Biochemist: Which surface does the nanobody cover on this cold-shock protein from Hyphomicrobiales?

The target sequence is: MQPYSARAPAAVTPHGIFIQPDDGGADVFVHISAVERAGLRGLNDGQKIKYEIVQDRRSGKSSADNLSVD

The starting nanobody is: QVQLVESGGGSVQAGGSLRLSCAASGQTSSIRTMGWFRQAPGKEREGVAALFVKFQTAYYADSVKGRFTVSLDNAKNTVYLQMNSLKPEDTALYYCAAATQYLLNMLSPEDYAYWGQGTQVTVSA

Predicted structure:
Amino acid sequence: MQPYSARAPAAVTPHGIFIQPDDGGADVFVHISAVERAGLRGLNDGQKIKYEIVQDRRSGKSSADNLSVD
Amino acid sequence: QVQLVESGGGSVQAGGSLRLSCAASGQTSSIRTMGWFRQAPGKEREGVAALFVKFQTAYYADSVKGRFTVSLDNAKNTVYLQMNSLKPEDTALYYCAAATQYLLNMLSPEDYAYWGQGTQVTVSA
């Protein structure tokens, strides 16, 4: 699956961050646990992030996971 | 590049209030996270409160929730810590800190790049 790219943060909450896809789509929520799994300690203003879209089987909601920064 | 100067410390009786100020100077437009930390003698430095400058989202240690409020005056490049209902265990040297990133663990001192010299708060029984 080919990763997407985005800029972060568009918004920050206690439970995660919103990122803005480079292709102009709607902001995507990244749960704090996904950010921690990627080993990130902080984000620069406008940080470029690669990610994959995963869907929660129960809720059907989409979220970003498998984050990486170069 | 960024200098931080704290003020407003002092001595109060338990139940009292103090307001600490942290004035930032230098390349202040690069600051993204600001935090308040404290260190009592013989203890490790601990996070008290922090905020993201752009979003003004605030976070607090459990021990101070409901008693302390962090706020920002962008025009003065100054962050405040309003401390109410003070207890003797709040006695410590209080530090202001800043980072140029949006820190994901905002109450962890090791991620902050810039530090003030501290202001003493003493709360007597």

Structural biologist: It covers two stretches of the target. One runs from P9 to P14, a mostly nonpolar strand with loop residues at either end. The other is the loop from L40 to D45, which carries the charged R41 and D45, with helical V35 nearby. CDR2 lies along the strand, while CDR3 and one CDR1 residue meet the loop. Numbering is sequential along each chain, with no antibody scheme. Every structure and outcome here is a model's prediction, and none is a laboratory measurement.

Biochemist: Take a binder mutant with F to P at position 55, Q to S at 101 and Y to M at 102. What do the original residues touch?

Structural biologist: F55 covers target P9 through V12. Q101 rests against target G42 and L43 and hydrogen-bonds to N44. Y102 touches target P9, N44 and D45, hydrogen-bonds to D45 and pairs backbones with L43. The mutant scores far below the start, with no reliable pose. Losing two rings and an amide probably weakens both patches at once.

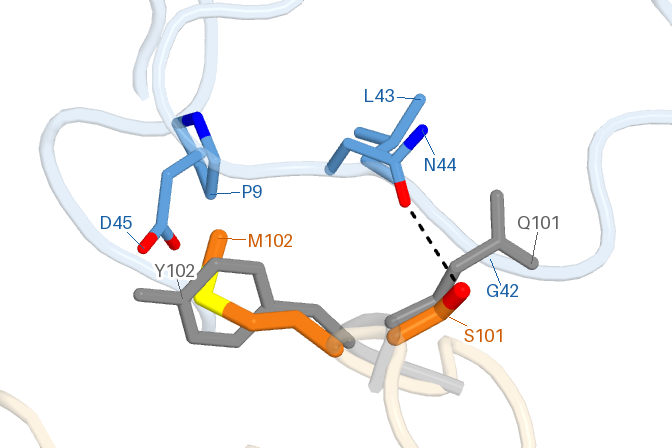
Y to M at 102 and Q to S at 101 near target P9 and G42 to D45, with old side chains gray, new ones orange and target residues blue. Here and below, any dashes link polar atoms that lie close in one sampled model; a bond that most other predictions lack is treated as absent in the text.

Biochemist: What about F to Y at position 55, Q to T at 101 and Y to M at 102?

Structural biologist: The same contacts are at stake, and the result is again predicted to be strongly deleterious, with uncertain docking. Position 55 stays aromatic, so suspicion falls on the shortened 101 and on M102, which lacks a hydroxyl for target D45. Neither is isolated.

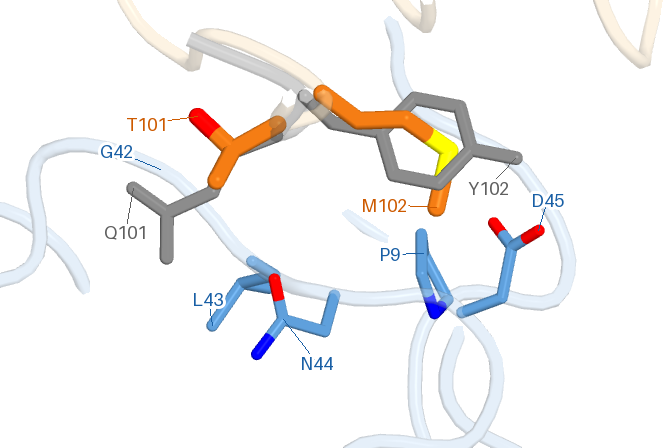
Y to M at 102 and Q to T at 101, with target P9 and G42 to D45.

Biochemist: And R to K at position 32, in CDR1?

Structural biologist: Binder R32 forms a salt bridge with target D45. The replacement is predicted to be neutral, so the start remains the working design. Lysine touches D45 without the bridge, suggesting that this ion pair contributes little.

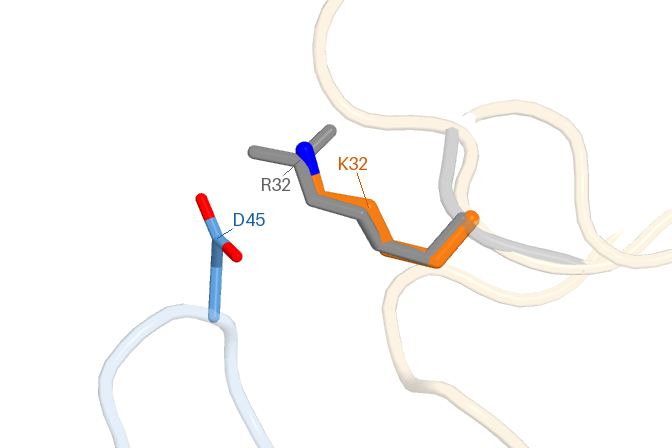
R to K at 32, beside target D45.

Biochemist: How does L to T at position 103 fare?

Structural biologist: Binder L103 only grazes target R41 and G42. The mutant scores below the working design and has no dependable pose. Such light contact doesn't explain the loss; perhaps leucine supports the shape of CDR3.

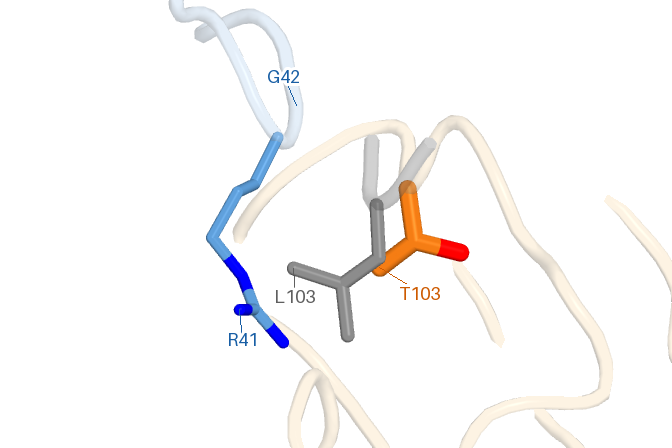
L to T at 103, near target R41 and G42.

Biochemist: Suppose CDR2 takes F to R at position 52, K to R at 54 and F to Y at 55.

Structural biologist: Binder F52 leans on target V12, K54 brushes D45, and F55 covers P9 through V12. This is computed to be highly unfavorable, and the model cannot settle on a complex. A charge beside nonpolar V12 is a plausible cause, though the other replacements may contribute.

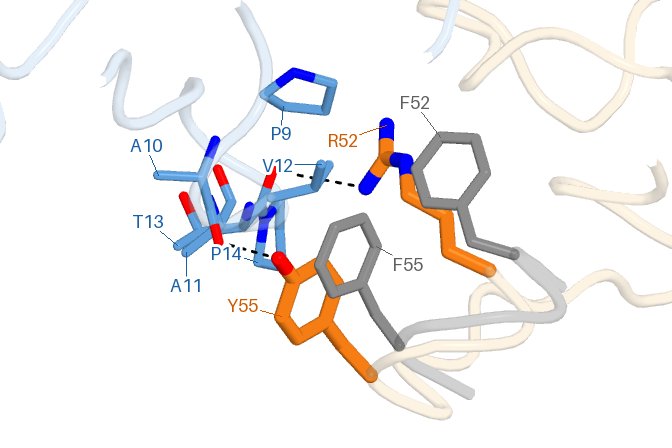
F to Y at 55 and F to R at 52, along target P9 to P14.

Biochemist: What of F to T at position 52, L to Y at 104 and N to R at 105?

Structural biologist: Besides F52 on target V12, this involves L104, which nestles among target V35, L40, R41 and G42 and pairs backbones with R41. N105 skims R41. The mutant is predicted to bind more weakly, in no well-defined orientation. Tyrosine may crowd the leucine's site, and R105 may repel target R41.

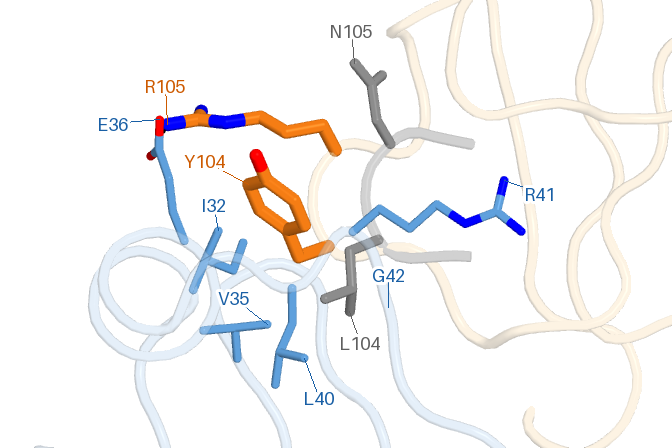
L to Y at 104 and N to R at 105, with target I32, V35, E36 and L40 to G42.

Biochemist: Now F to E at position 55, Y to L at 59 and D to E at 111?

Structural biologist: F55 lies over the target strand, Y59 touches target P14 and hydrogen-bonds to the T13 backbone, and D111 forms a salt bridge with target R41. The combination is predicted to be deleterious, leaving the pose unresolved. Glutamate seems a poor partner for proline, alanine and valine, and leucine cannot supply the tyrosine's hydrogen bond.

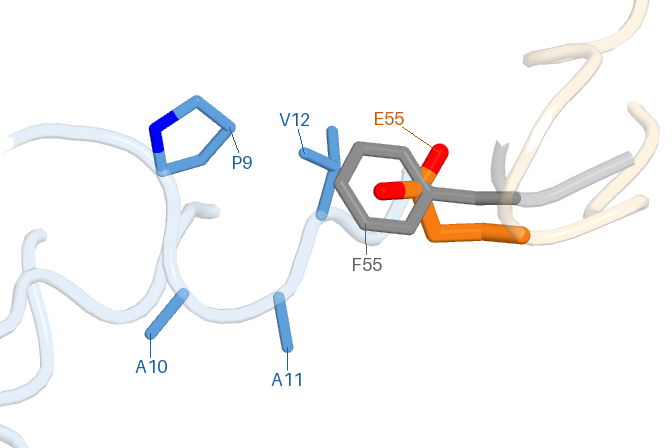
F to E at 55, over target P9 to V12.

Biochemist: Consider F to I at position 52, Q to R at 101 and S to Y at 108.

Structural biologist: F52 meets target V12, Q101 meets G42 through N44, and S108 has no lasting contact. This mutant scores above the start and becomes the working design. I52 still touches V12, R101 keeps the N44 hydrogen bond and adds one to the G42 backbone, and Y108 lies against R41. Binder T57 also gains target V12 and T13, while Y102 packs against L43. The smaller isoleucine may let CDR2 sit closer, and aromatic rings suit arginine, but the credit cannot yet be divided.

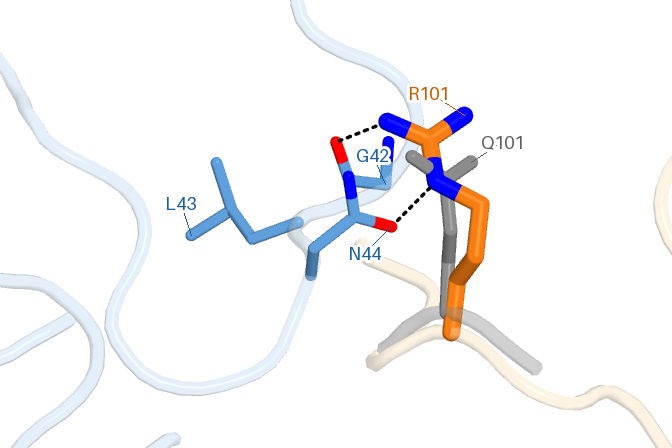
Q to R at 101, beside target G42, L43 and N44.

Biochemist: On that background, what does N to G at position 105 do?

Structural biologist: Binder N105 has only glancing contact with target R41. Its replacement is computed to be favorable and is carried forward. Glycine makes no persistent contact, but neighboring L104 trades target V35, L40 and G42 for V12 and I17. Extra backbone freedom may let CDR3 settle more comfortably.

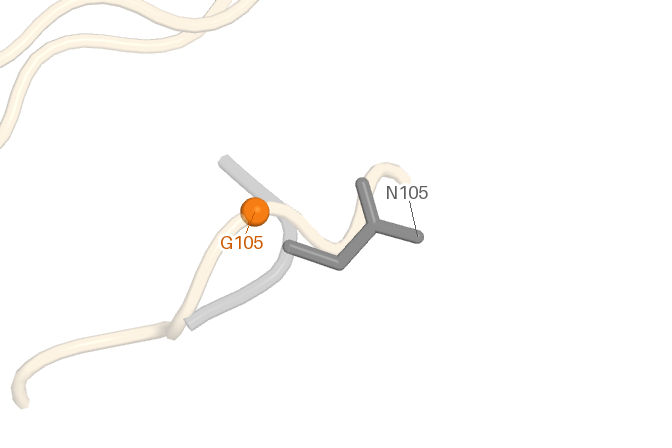
N to G at 105, with no target residue close enough to draw.

Biochemist: How about T to L at position 57, Y to R at 102 and Y to F at 108?

Structural biologist: T57 touches target V12 through P14 and hydrogen-bonds to the V12 backbone. Y102 spans target P9 and L43 through D45, and Y108 rests on R41. The mutant falls far below the working design, without a trustworthy pose. All three hydroxyls disappear, and two had hydrogen-bonding partners on the target. Arginine at 102 might complement D45, but that doesn't rescue this combination.

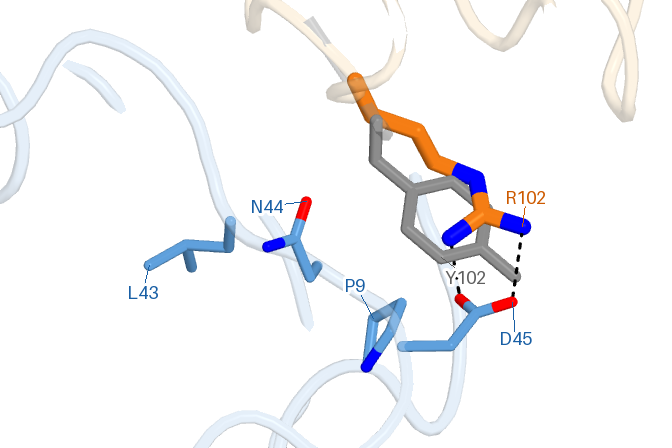
Y to R at 102, with target P9 and L43 to D45.

Biochemist: Take Q to G at position 56, R to Q at 101 and L to F at 107.

Structural biologist: Only R101 consistently touches the target, at G42 through N44. The set is predicted to be neutral and isn't kept. Q101 retains the N44 hydrogen bond but loses the one to G42, while G56 and F107 stay clear of the target. Binder Y59 regains its bond to the T13 backbone, and L104 shifts from V12 and I17 to V35 and L40. These arrangements seem roughly equivalent.

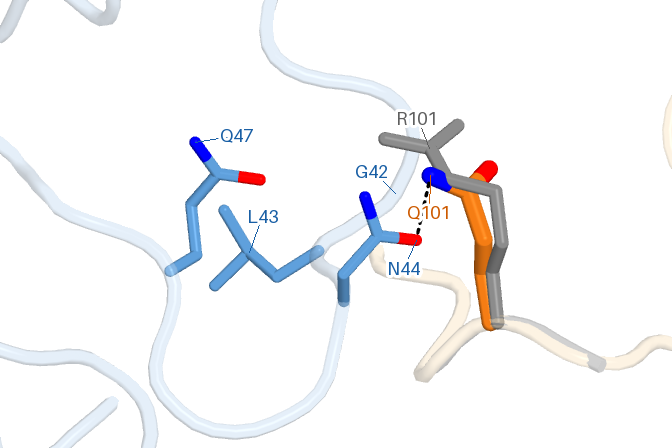
R to Q at 101, with target G42 to N44 and Q47.

Biochemist: And R to Q at position 101 alone?

Structural biologist: Arginine hydrogen-bonds to target N44 and the G42 backbone. The mutant scores about level with the working design, which stays. Glutamine keeps the N44 bond and touches G42 and L43, so the charge and extra bond appear dispensable.

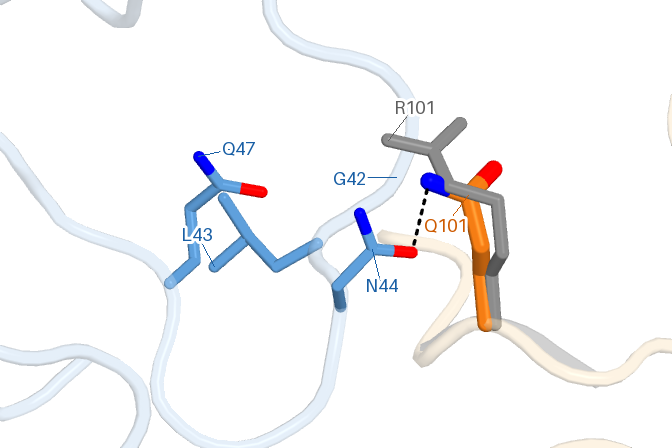
R to Q at 101 as a single replacement, near target G42 to N44 and Q47.

Biochemist: What about L to F at position 107 by itself?

Structural biologist: Binder L107 has no regular target partner. Predicted binding is essentially unchanged, and leucine stays. Phenylalanine finds no partner either, though the same shifts of Y59 and L104 recur. L104 apparently has comparable resting places, so its move alone may not explain the benefit of G105.

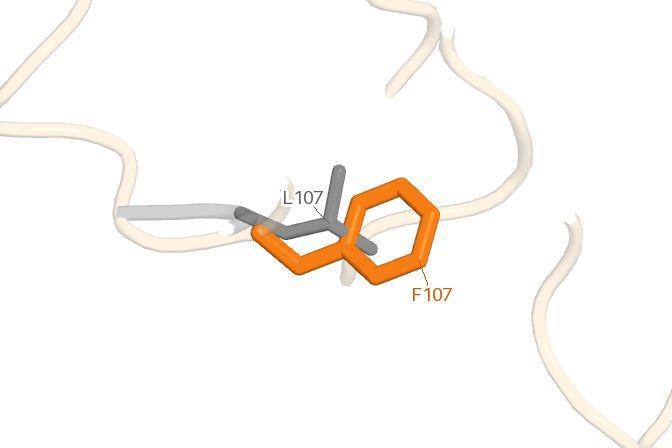
L to F at 107, with no target residue within drawing range.

Biochemist: And A to T at position 58?

Structural biologist: Binder A58 lightly brushes target P14. The replacement is computed to make no real difference and is left out. Threonine's contact is equally marginal, which probably explains the tolerance, although binder L104 picks up target G42.

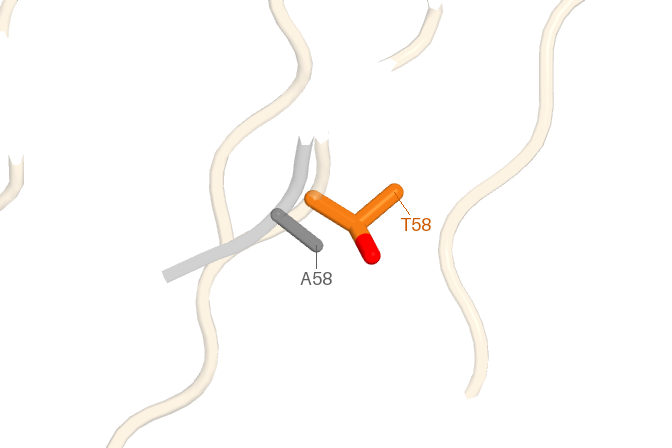
A to T at 58, with no target residue near enough to show.

Biochemist: What happens with R to H at position 32, R to Q at 101 and M to G at 106?

Structural biologist: R32 bridges to target D45, R101 holds G42 through N44, and M106 leans on R41. The mutant is predicted to bind more tightly and becomes the working design. H32 touches D45 without a salt bridge, Q101 keeps the N44 bond, G106 makes no stable contact, and L104 loses a contact with target L43. The contacts don't explain the gain. Since Q101 alone is neutral, H32 or a more flexible CDR3 is the likelier source.

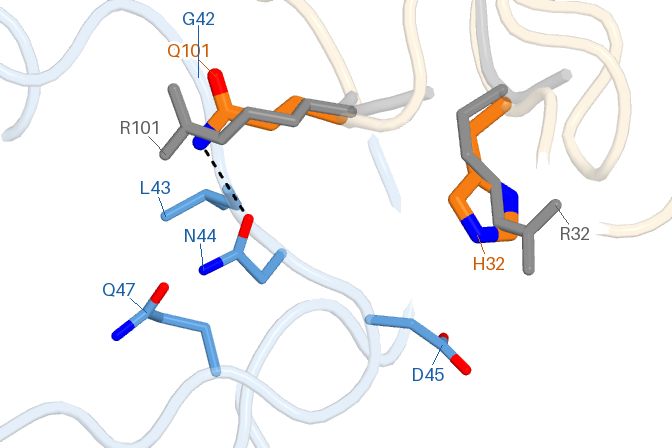
R to Q at 101 and R to H at 32, with target G42 to D45 and Q47.

Biochemist: Then Y to L at position 102, L to D at 104 and Y to R at 108?

Structural biologist: Y102 grips target P9 and L43 through D45, L104 contacts I17, V35 and R41, and Y108 flanks R41. This is predicted to be severely deleterious, and no convincing pose emerges. Aspartate would bring charge into a nonpolar site, and R108 would face another arginine, so there are several possible causes.

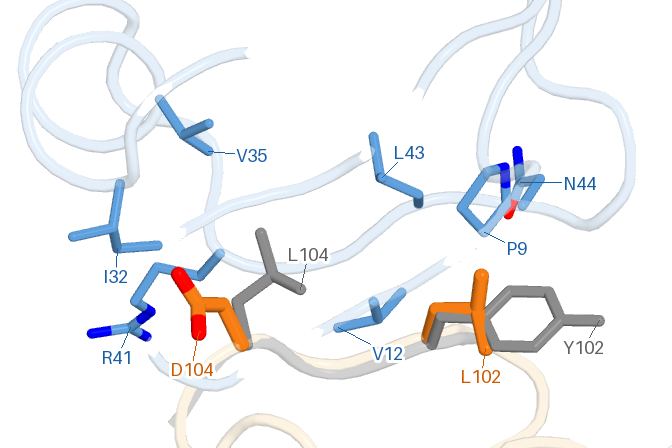
Y to L at 102 and L to D at 104, laid onto the earlier design's pose, with target P9, V12, I32, V35, R41, L43 and N44.

Biochemist: What does I to F at position 52 do?

Structural biologist: Binder I52 sits against target V12. Restoring the original residue scores far below the working design. Phenylalanine still touches V12, while target L43 loses side-chain packing with binder Y102 and gains it with L104. Those small changes hardly account for so large a drop, but the ring may be too bulky for close seating. This replacement isolates isoleucine's advantage in the current background.

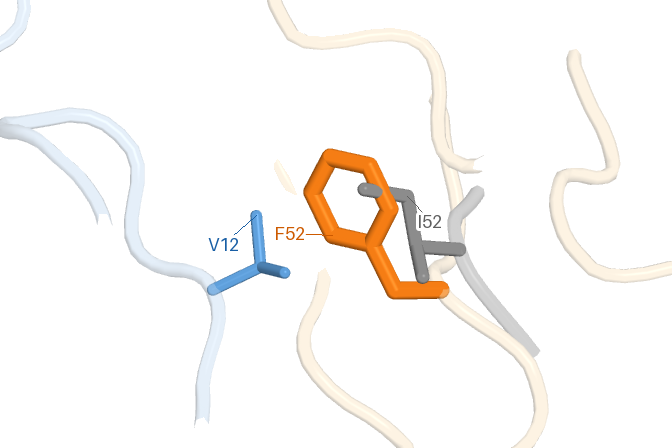
I to F at 52, beside target V12.

Biochemist: And I to L at position 52, Y to L at 102 and E to T at 110?

Structural biologist: I52 touches target V12, Y102 holds P9 and L43 through D45, and E110 forms a salt bridge with R41. The mutant is computed to be unfavorable. L52 keeps V12. L102 retains P9, D45 and the backbone pairing with L43, but loses the D45 hydrogen bond and packing against L43 and N44. T110 merely grazes R41. Binder K54 gains a salt bridge to D45, while H32 leaves D45 and L104 loses packing against R41. The lost polar bonds probably contribute, though no replacement is isolated.

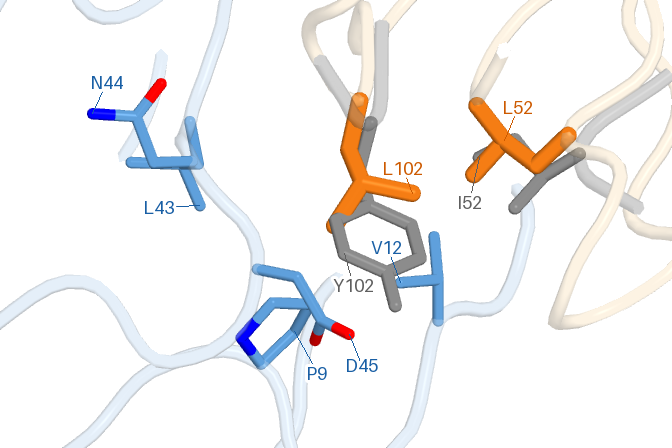
Y to L at 102 and I to L at 52, with target P9, V12 and L43 to D45.

Biochemist: Which design comes out best overall?

Structural biologist: The one carrying H32, I52, G105, G106 and Y108, with glutamine restored at 101. It scores far above the start and has a confidently predicted interface.

Its sequence is: QVQLVESGGGSVQAGGSLRLSCAASGQTSSIHTMGWFRQAPGKEREGVAALIVKFQTAYYADSVKGRFTVSLDNAKNTVYLQMNSLKPEDTALYYCAAATQYLLGGLYPEDYAYWGQGTQVTVSA

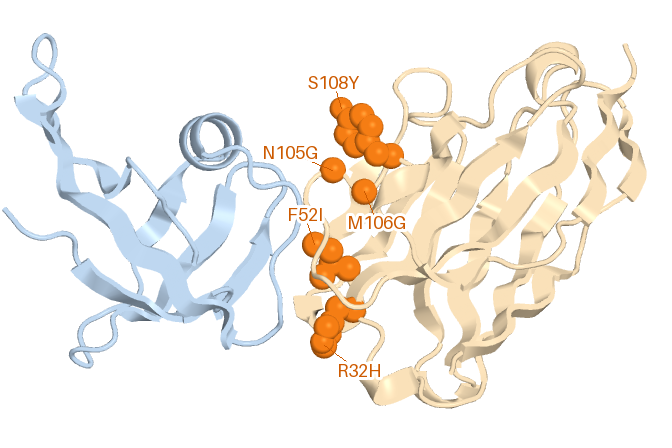
The final complex, with the target pale blue, the binder pale orange and side chains that differ from the start as orange spheres.

Biochemist: So what does this target want from a binder?

Structural biologist: Along the target strand, the predictions favor nonpolar cover: isoleucine over phenylalanine at binder position 52, F55 across P9 through V12, T57 bonding to the V12 backbone, and Y59 against P14.

At the target loop, they favor glutamine or arginine at 101 to reach N44, tyrosine at 102 to bond with D45, and leucine at 104 near I17 and V35. Binder 102 and 104 also pair backbones with the loop. Target R41 is met by aromatic Y108 and acidic E110 and D111, whereas D45 seems not to need a salt bridge from position 32. Glycine is favored at 105, and possibly at 106.

The predictions disfavor threonine at 103, and mutants that replace Y102, put charge at 52, 55 or 104, or add arginine near target R41. Those last warnings come from combined replacements, so each is less certain individually.